The target is a HlyD family type I secretion membrane fusion protein from Ignavibacteria, possibly a single domain of it.

Target sequence: MKILIVDDSARMRNMIKSMVRLKQKPQDTLEFFECSDGTDAINEYEKIHPDWLLMDIAMKNMNGLDASAIIKKRFPEAKIIIITNYDDAQFRLRALQSGIVHYILKENLNQIQEIINEPNLKRTF

Starting minibinder: PLLYEKVGAEGEKLFSNGIQSEGLFDAYIYMLNTILEKQKLSEKDKEKVRSYIKKFEKQKKDFLAQ

Every structure and binding effect described here is computed, and none is measured.

Q: The binder's D26, in helix 2, forms a salt bridge with target R11 and rests against target M15. Which is predicted to bind more tightly, the D26E mutant or the parent sequence (the best design so far, here the starting one)?

A: The mutant, so D26E is carried forward. E26 has the same partners, which leaves the gain unexplained by contacts alone. The longer side chain may bring its negative charge to R11 more comfortably.

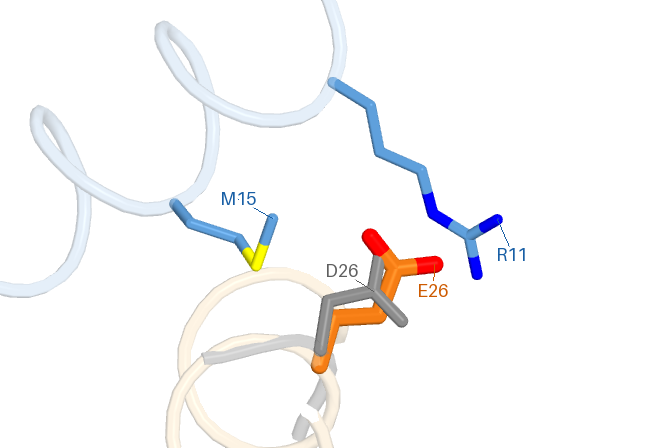
D26E near target R11 and M15, with the old side chain gray, the new one orange and target residues blue. Throughout, dashed lines are the polar contacts of just the one model drawn; the text counts only contacts that most of the models share.

Q: Binder Y28, in helix 2, lies against target M19. Does Y28N push the predicted affinity up or down?

A: Far down, and the parent sequence stays. N28 makes no lasting contact with the target. Asparagine is probably too short and polar to replace an aromatic ring against the greasy methionine side chain.

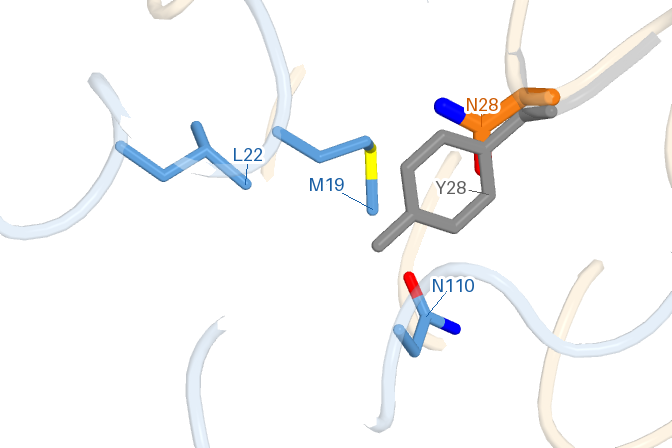
Y28N with target M19, L22 and N110.

Q: Binder K6, in helix 1, only grazes target N110 and E114. What is the computed binding outcome of K6Y?

A: A large reduction, so K6 stays. The mutant cannot be placed reliably on the target, which such light contacts do little to explain. Lysine may offer a useful positive charge near E114, or the ring may fit poorly there.

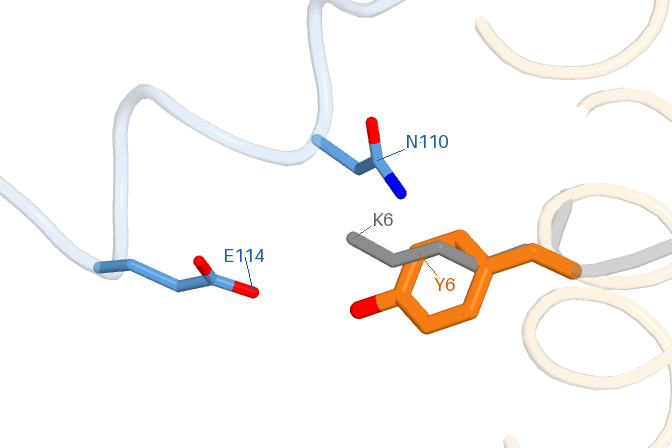
K6Y overlaid on the parent's pose, with target N110 and E114.

Q: In binder helix 2, Y30 lies against target M12, M15 and K106 and hydrogen-bonds to N85, while I35 touches E107. Binder K60, in helix 3, sits near the like charge of target R11. Do Y30R, I35R and K60Q together improve predicted recognition?

A: No, it worsens greatly, and all three are dropped. No dependable binding pose emerges. Y30R is a plausible culprit, since it replaces a well-packed ring with a positive charge beside methionines and a lysine, but this mutant cannot separate the substitutions.

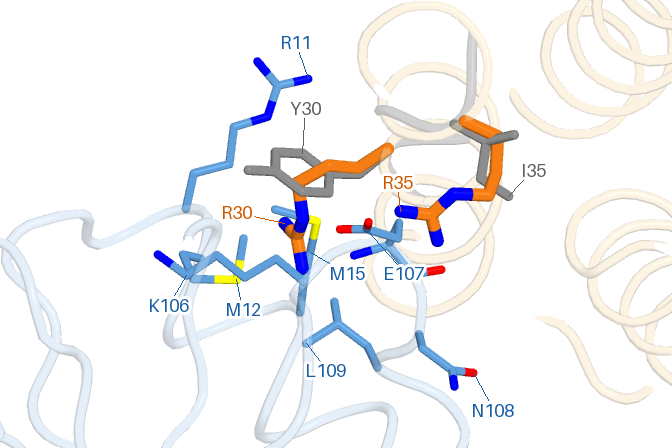
Y30R and I35R overlaid on the parent's pose, with target R11, M12, M15 and K106 through L109.

Q: Binder L3, in helix 1, touches target E107 and N108. In helix 2, I35 touches E107, and K38 forms a salt bridge with E107 and a hydrogen bond to the N85 backbone. Is the mutant with L3I, I35W and K38A expected to give the target a stronger partner?

A: No, a weaker one, and the parent sequence stands. W35 rests on E107 and hydrogen-bonds to its backbone, but I3 only brushes N108 and A38 has no stable contact. The losses at positions 3 and 38 may outweigh whatever tryptophan adds, though their shares are unknown.

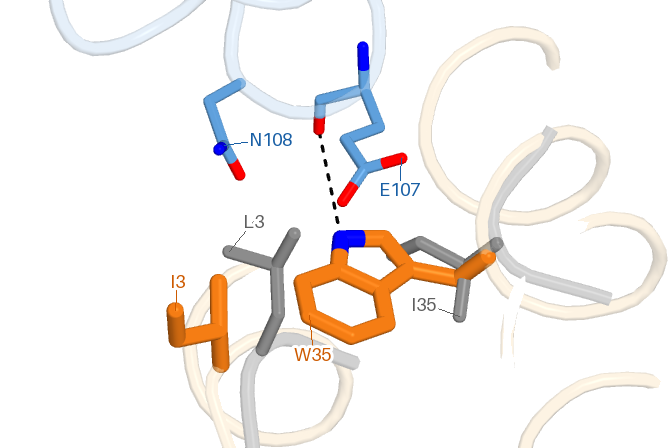
I35W and L3I with target E107 and N108.

Q: Binder I35 leans on target E107. Does the modelled binding of I35G retain, exceed or fall short of that of the parent sequence?

A: It roughly retains it, and with no gain I35 stays. G35 has no persistent target contact, so isoleucine's packing against this charged loop residue seems to contribute little.

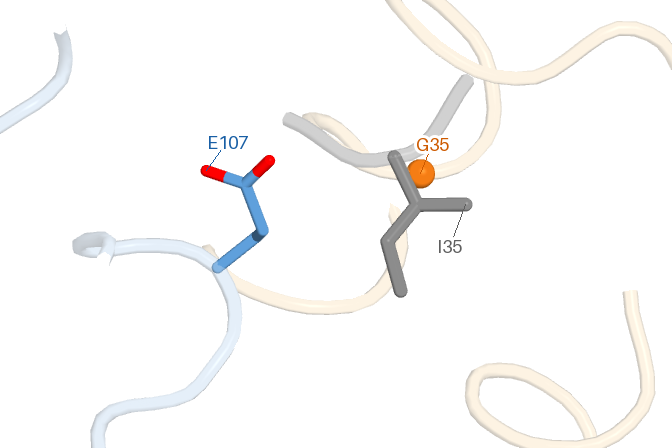
I35G with target E107.

Q: Binder L3 meets target E107 and N108, E26 pairs with R11 and touches M15, and K38 bonds to E107 and the N85 backbone. Which is predicted to bind more tightly, the mutant with L3D, E26D and K38L or the parent sequence?

A: The parent sequence, by far, and it is kept. The mutant has no trustworthy pose. L3D would put a negative charge near E107 just as K38L removes a positive one, and E26D undoes the earlier gain. Any of these could contribute.

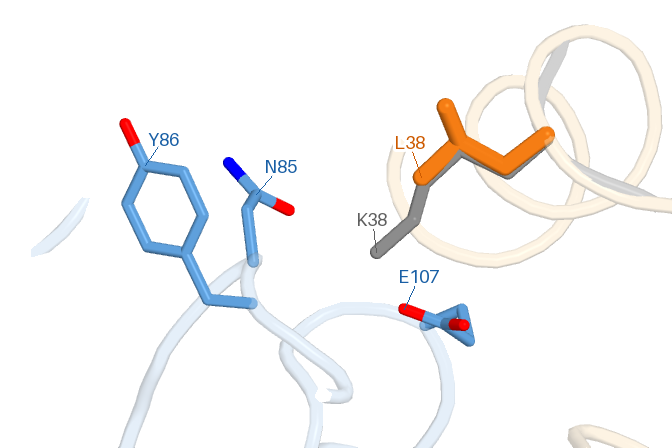
K38L overlaid on the parent's pose, with target N85, Y86 and E107.

Q: Binder Y28 has its ring against target M19. Would Y28R move the computed affinity up or down?

A: Sharply down, so tyrosine stays. The binder's position on the target becomes uncertain. Arginine has the length that asparagine lacks, which suggests that reach alone is insufficient and that M19 prefers a broad, uncharged surface.

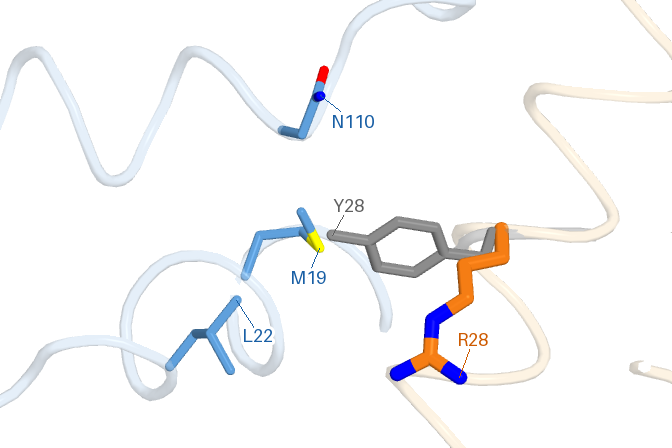
Y28R overlaid on the parent's pose, with target M19, L22 and N110.

Q: Binder L14, in helix 1, nestles against target L22. What is the predicted binding outcome of L14R?

A: A steep reduction, and L14 is retained. No convincing pose is found. The likely cost is exchanging a water-excluding contact between leucines for a charged group that needs water or an acidic partner.

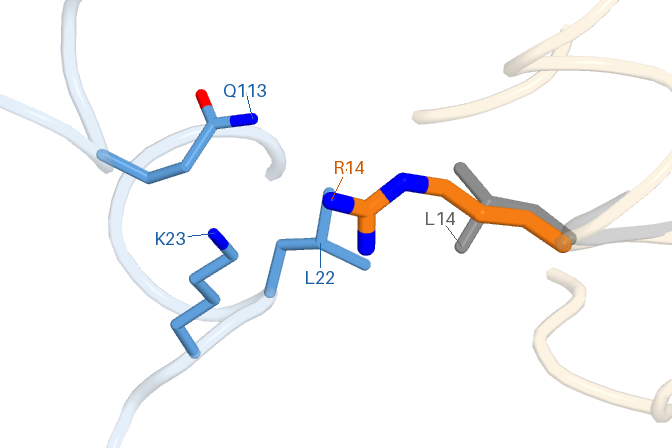
L14R overlaid on the parent's pose, with target L22, K23 and Q113.

Q: Binder E10, in helix 1, hydrogen-bonds to target N110, Y28 lies on M19, and the binder's loop residue Q39 skims E107. Do E10W, Y28M and Q39E confer better modelled recognition?

A: No, it is much worse, and none is kept. The mutant's placement is unresolved. Tryptophan cannot accept a hydrogen bond as glutamate does, methionine lacks the ring, and E39 would bring like charge toward E107. Which matters most is unknown.

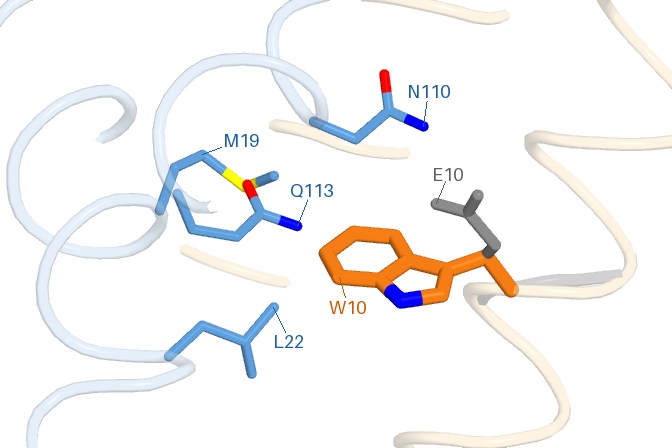
E10W overlaid on the parent's pose, with target M19, L22, N110 and Q113.

Q: Binder A27, in helix 2, tucks against target M15 and M19. Is A27K predicted to make a stronger partner for the target?

A: No, a far weaker one, so alanine remains. The mutant yields no reliable complex. A long, charged side chain probably finds neither room nor a polar partner where a methyl group meets the methionines.

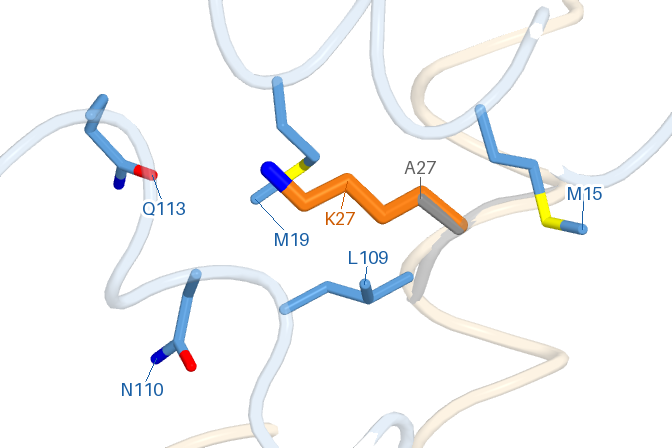
A27K overlaid on the parent's pose, with target M15, M19, L109, N110 and Q113.

Q: At that same site, binder A27 against target M15 and M19, does A27L retain, exceed or fall short of the parent's expected binding?

A: It falls far short and is set aside. L27 touches both methionines and also target L109. Binder Y30 gains contact with L109 too, but loses its hydrogen bond to N85. Since a hydrophobic replacement also fares badly, size is the likely problem: added bulk may shift the helix from its preferred seat.

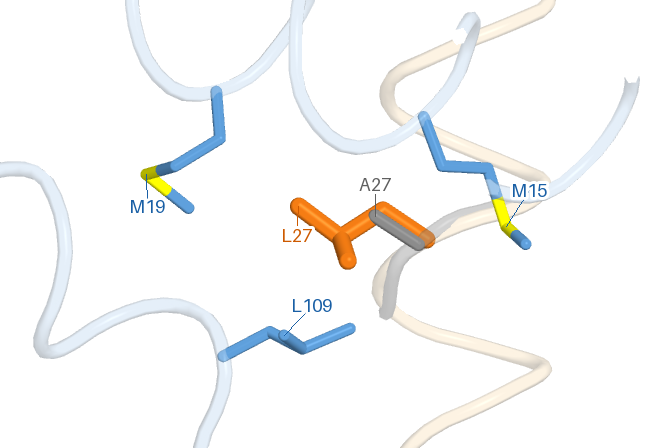
A27L with target M15, M19 and L109.

Q: Binder M31, in helix 2, lies along target E107, N108, L109 and N110. Which binds more tightly in the prediction, M31Q or the parent sequence?

A: M31Q, which joins D26E in the new parent sequence. Q31 still rests against E107, N108 and L109, and it hydrogen-bonds to the backbone of L109 and N110. Binder Y28 also gains a hydrogen bond to N110. Glutamine is close to methionine in size, so it probably fills the same space while its amide satisfies exposed backbone groups.

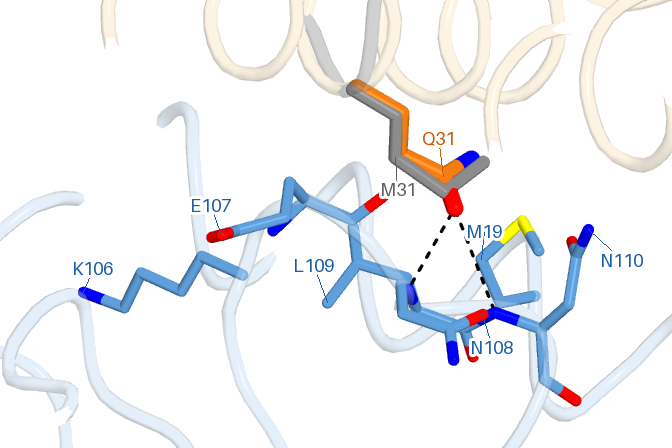
M31Q with target M19 and K106 through N110.

Q: Binder E10 hydrogen-bonds to target N110, A27 sits against M15 and M19, and Q39 lightly touches E107. Do E10D, A27R and Q39E push the predicted affinity up or down?

A: Far down, leaving the parent sequence unchanged. No credible pose is obtained. A27R is the natural suspect, given how lysine and leucine fare there, although E39 might also repel E107. Neither is tested alone.

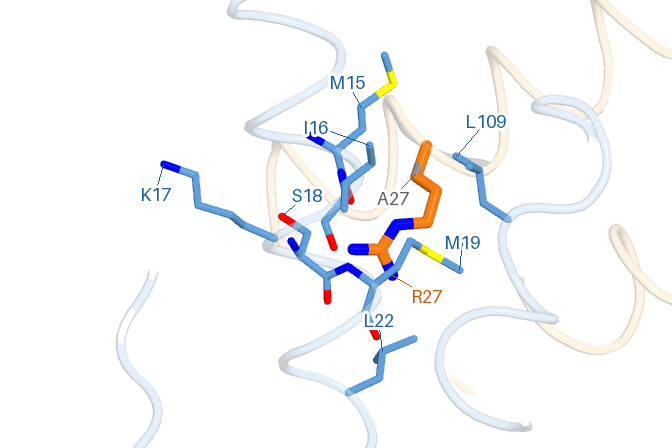
A27R overlaid on the parent's pose, with target M15 through M19, L22 and L109.

Q: Binder E10 bonds to target N110, E26 pairs with R11 and lies on M15, and Q39 just reaches E107. What is the computed binding outcome of E10D, E26D and Q39R?

A: An improvement, and all three are carried forward. D10 and D26 keep the contacts of the glutamates they replace. R39 rests against E107 and forms a salt bridge with it, while binder K38 loses its packing there. The new charge pair is a plausible source of the gain, especially as E26D reverses an earlier improvement, but no mutant isolates it.

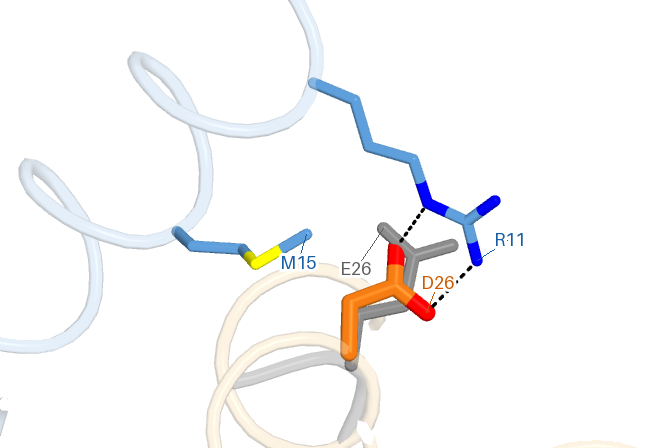
E26D with target R11 and M15.

Q: Binder L3 sits against target E107 and N108. Does L3F improve predicted recognition of the target?

A: No, it worsens, and leucine stays. F3 holds no consistent target contact, and binder Y28 loses its packing against N110. The rigid ring may be unable to settle where leucine fits, disturbing the interface nearby.

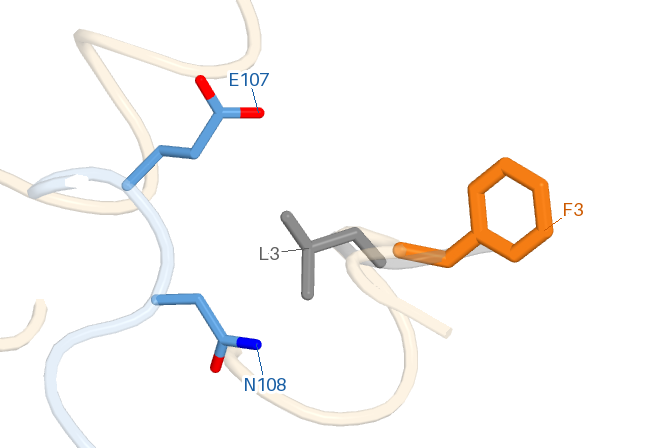
L3F with target E107 and N108.

Q: Binder Y28 now lies against target M19 and N110 and hydrogen-bonds to N110. Is Y28K expected to give the target a stronger partner than the parent sequence?

A: No, a weaker one, so Y28 is kept. K28 only brushes M19. Binder D10 loses its hydrogen bond to N110, and Q31 loses its packing on N108 and its bond to the L109 backbone, gaining one to the E107 backbone. The ring seems both to cover M19 and to steady the neighboring polar contacts.

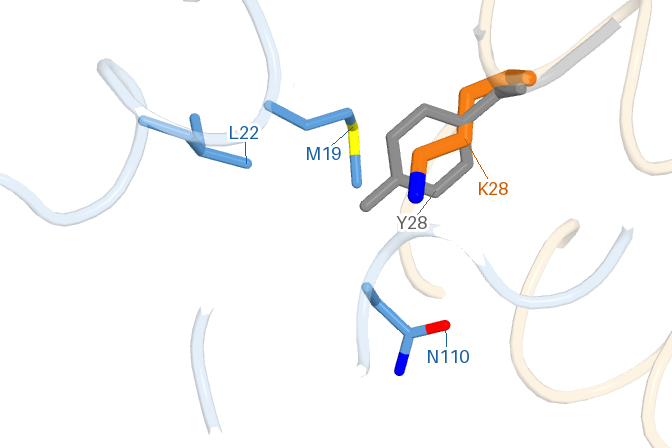
Y28K with target M19, L22 and N110.

The best design overall carries E10D, M31Q and Q39R, with position 26 back at its original aspartate. It is predicted to bind far better than the starting design, and its interface is modelled with confidence.

Final sequence: PLLYEKVGADGEKLFSNGIQSEGLFDAYIYQLNTILEKRKLSEKDKEKVRSYIKKFEKQKKDFLAQ

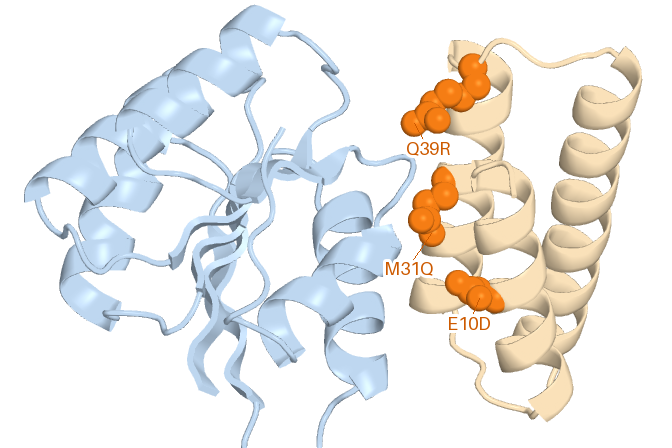
The final complex, with the target pale blue, the binder pale orange and side chains that differ from the start as orange spheres.

The predictions favor a binder that covers the target's hydrophobic helical patch of M12, M15, M19 and L22, mainly with helix 2. That means a small alanine at binder position 27, tyrosine at 28 and leucine at 14. Y30 and L24 also cover this patch, though Y30 is changed only in combination and L24 is untested.

Along the target's stretch from E107 to N110, the predictions favor polar partners: glutamine at binder position 31 for the backbone and, less certainly, arginine at 39 for E107. They also support keeping L3 against this loop and K6 near N110 and E114. An acidic residue of either length bonds to N110 from position 10 and to R11 from position 26, where glutamate does better when compared alone. K38 supplies a hydrogen bond to the N85 backbone, while position 35 can lose its side chain at little computed cost.

The changes to avoid, by these predictions, are bulk at position 27, charge at 14, 27 or 28, loss of the ring at 28, and aromatic rings at 3 or 6. Added negative charge near E107 also looks unfavorable, although that evidence comes only from combined substitutions.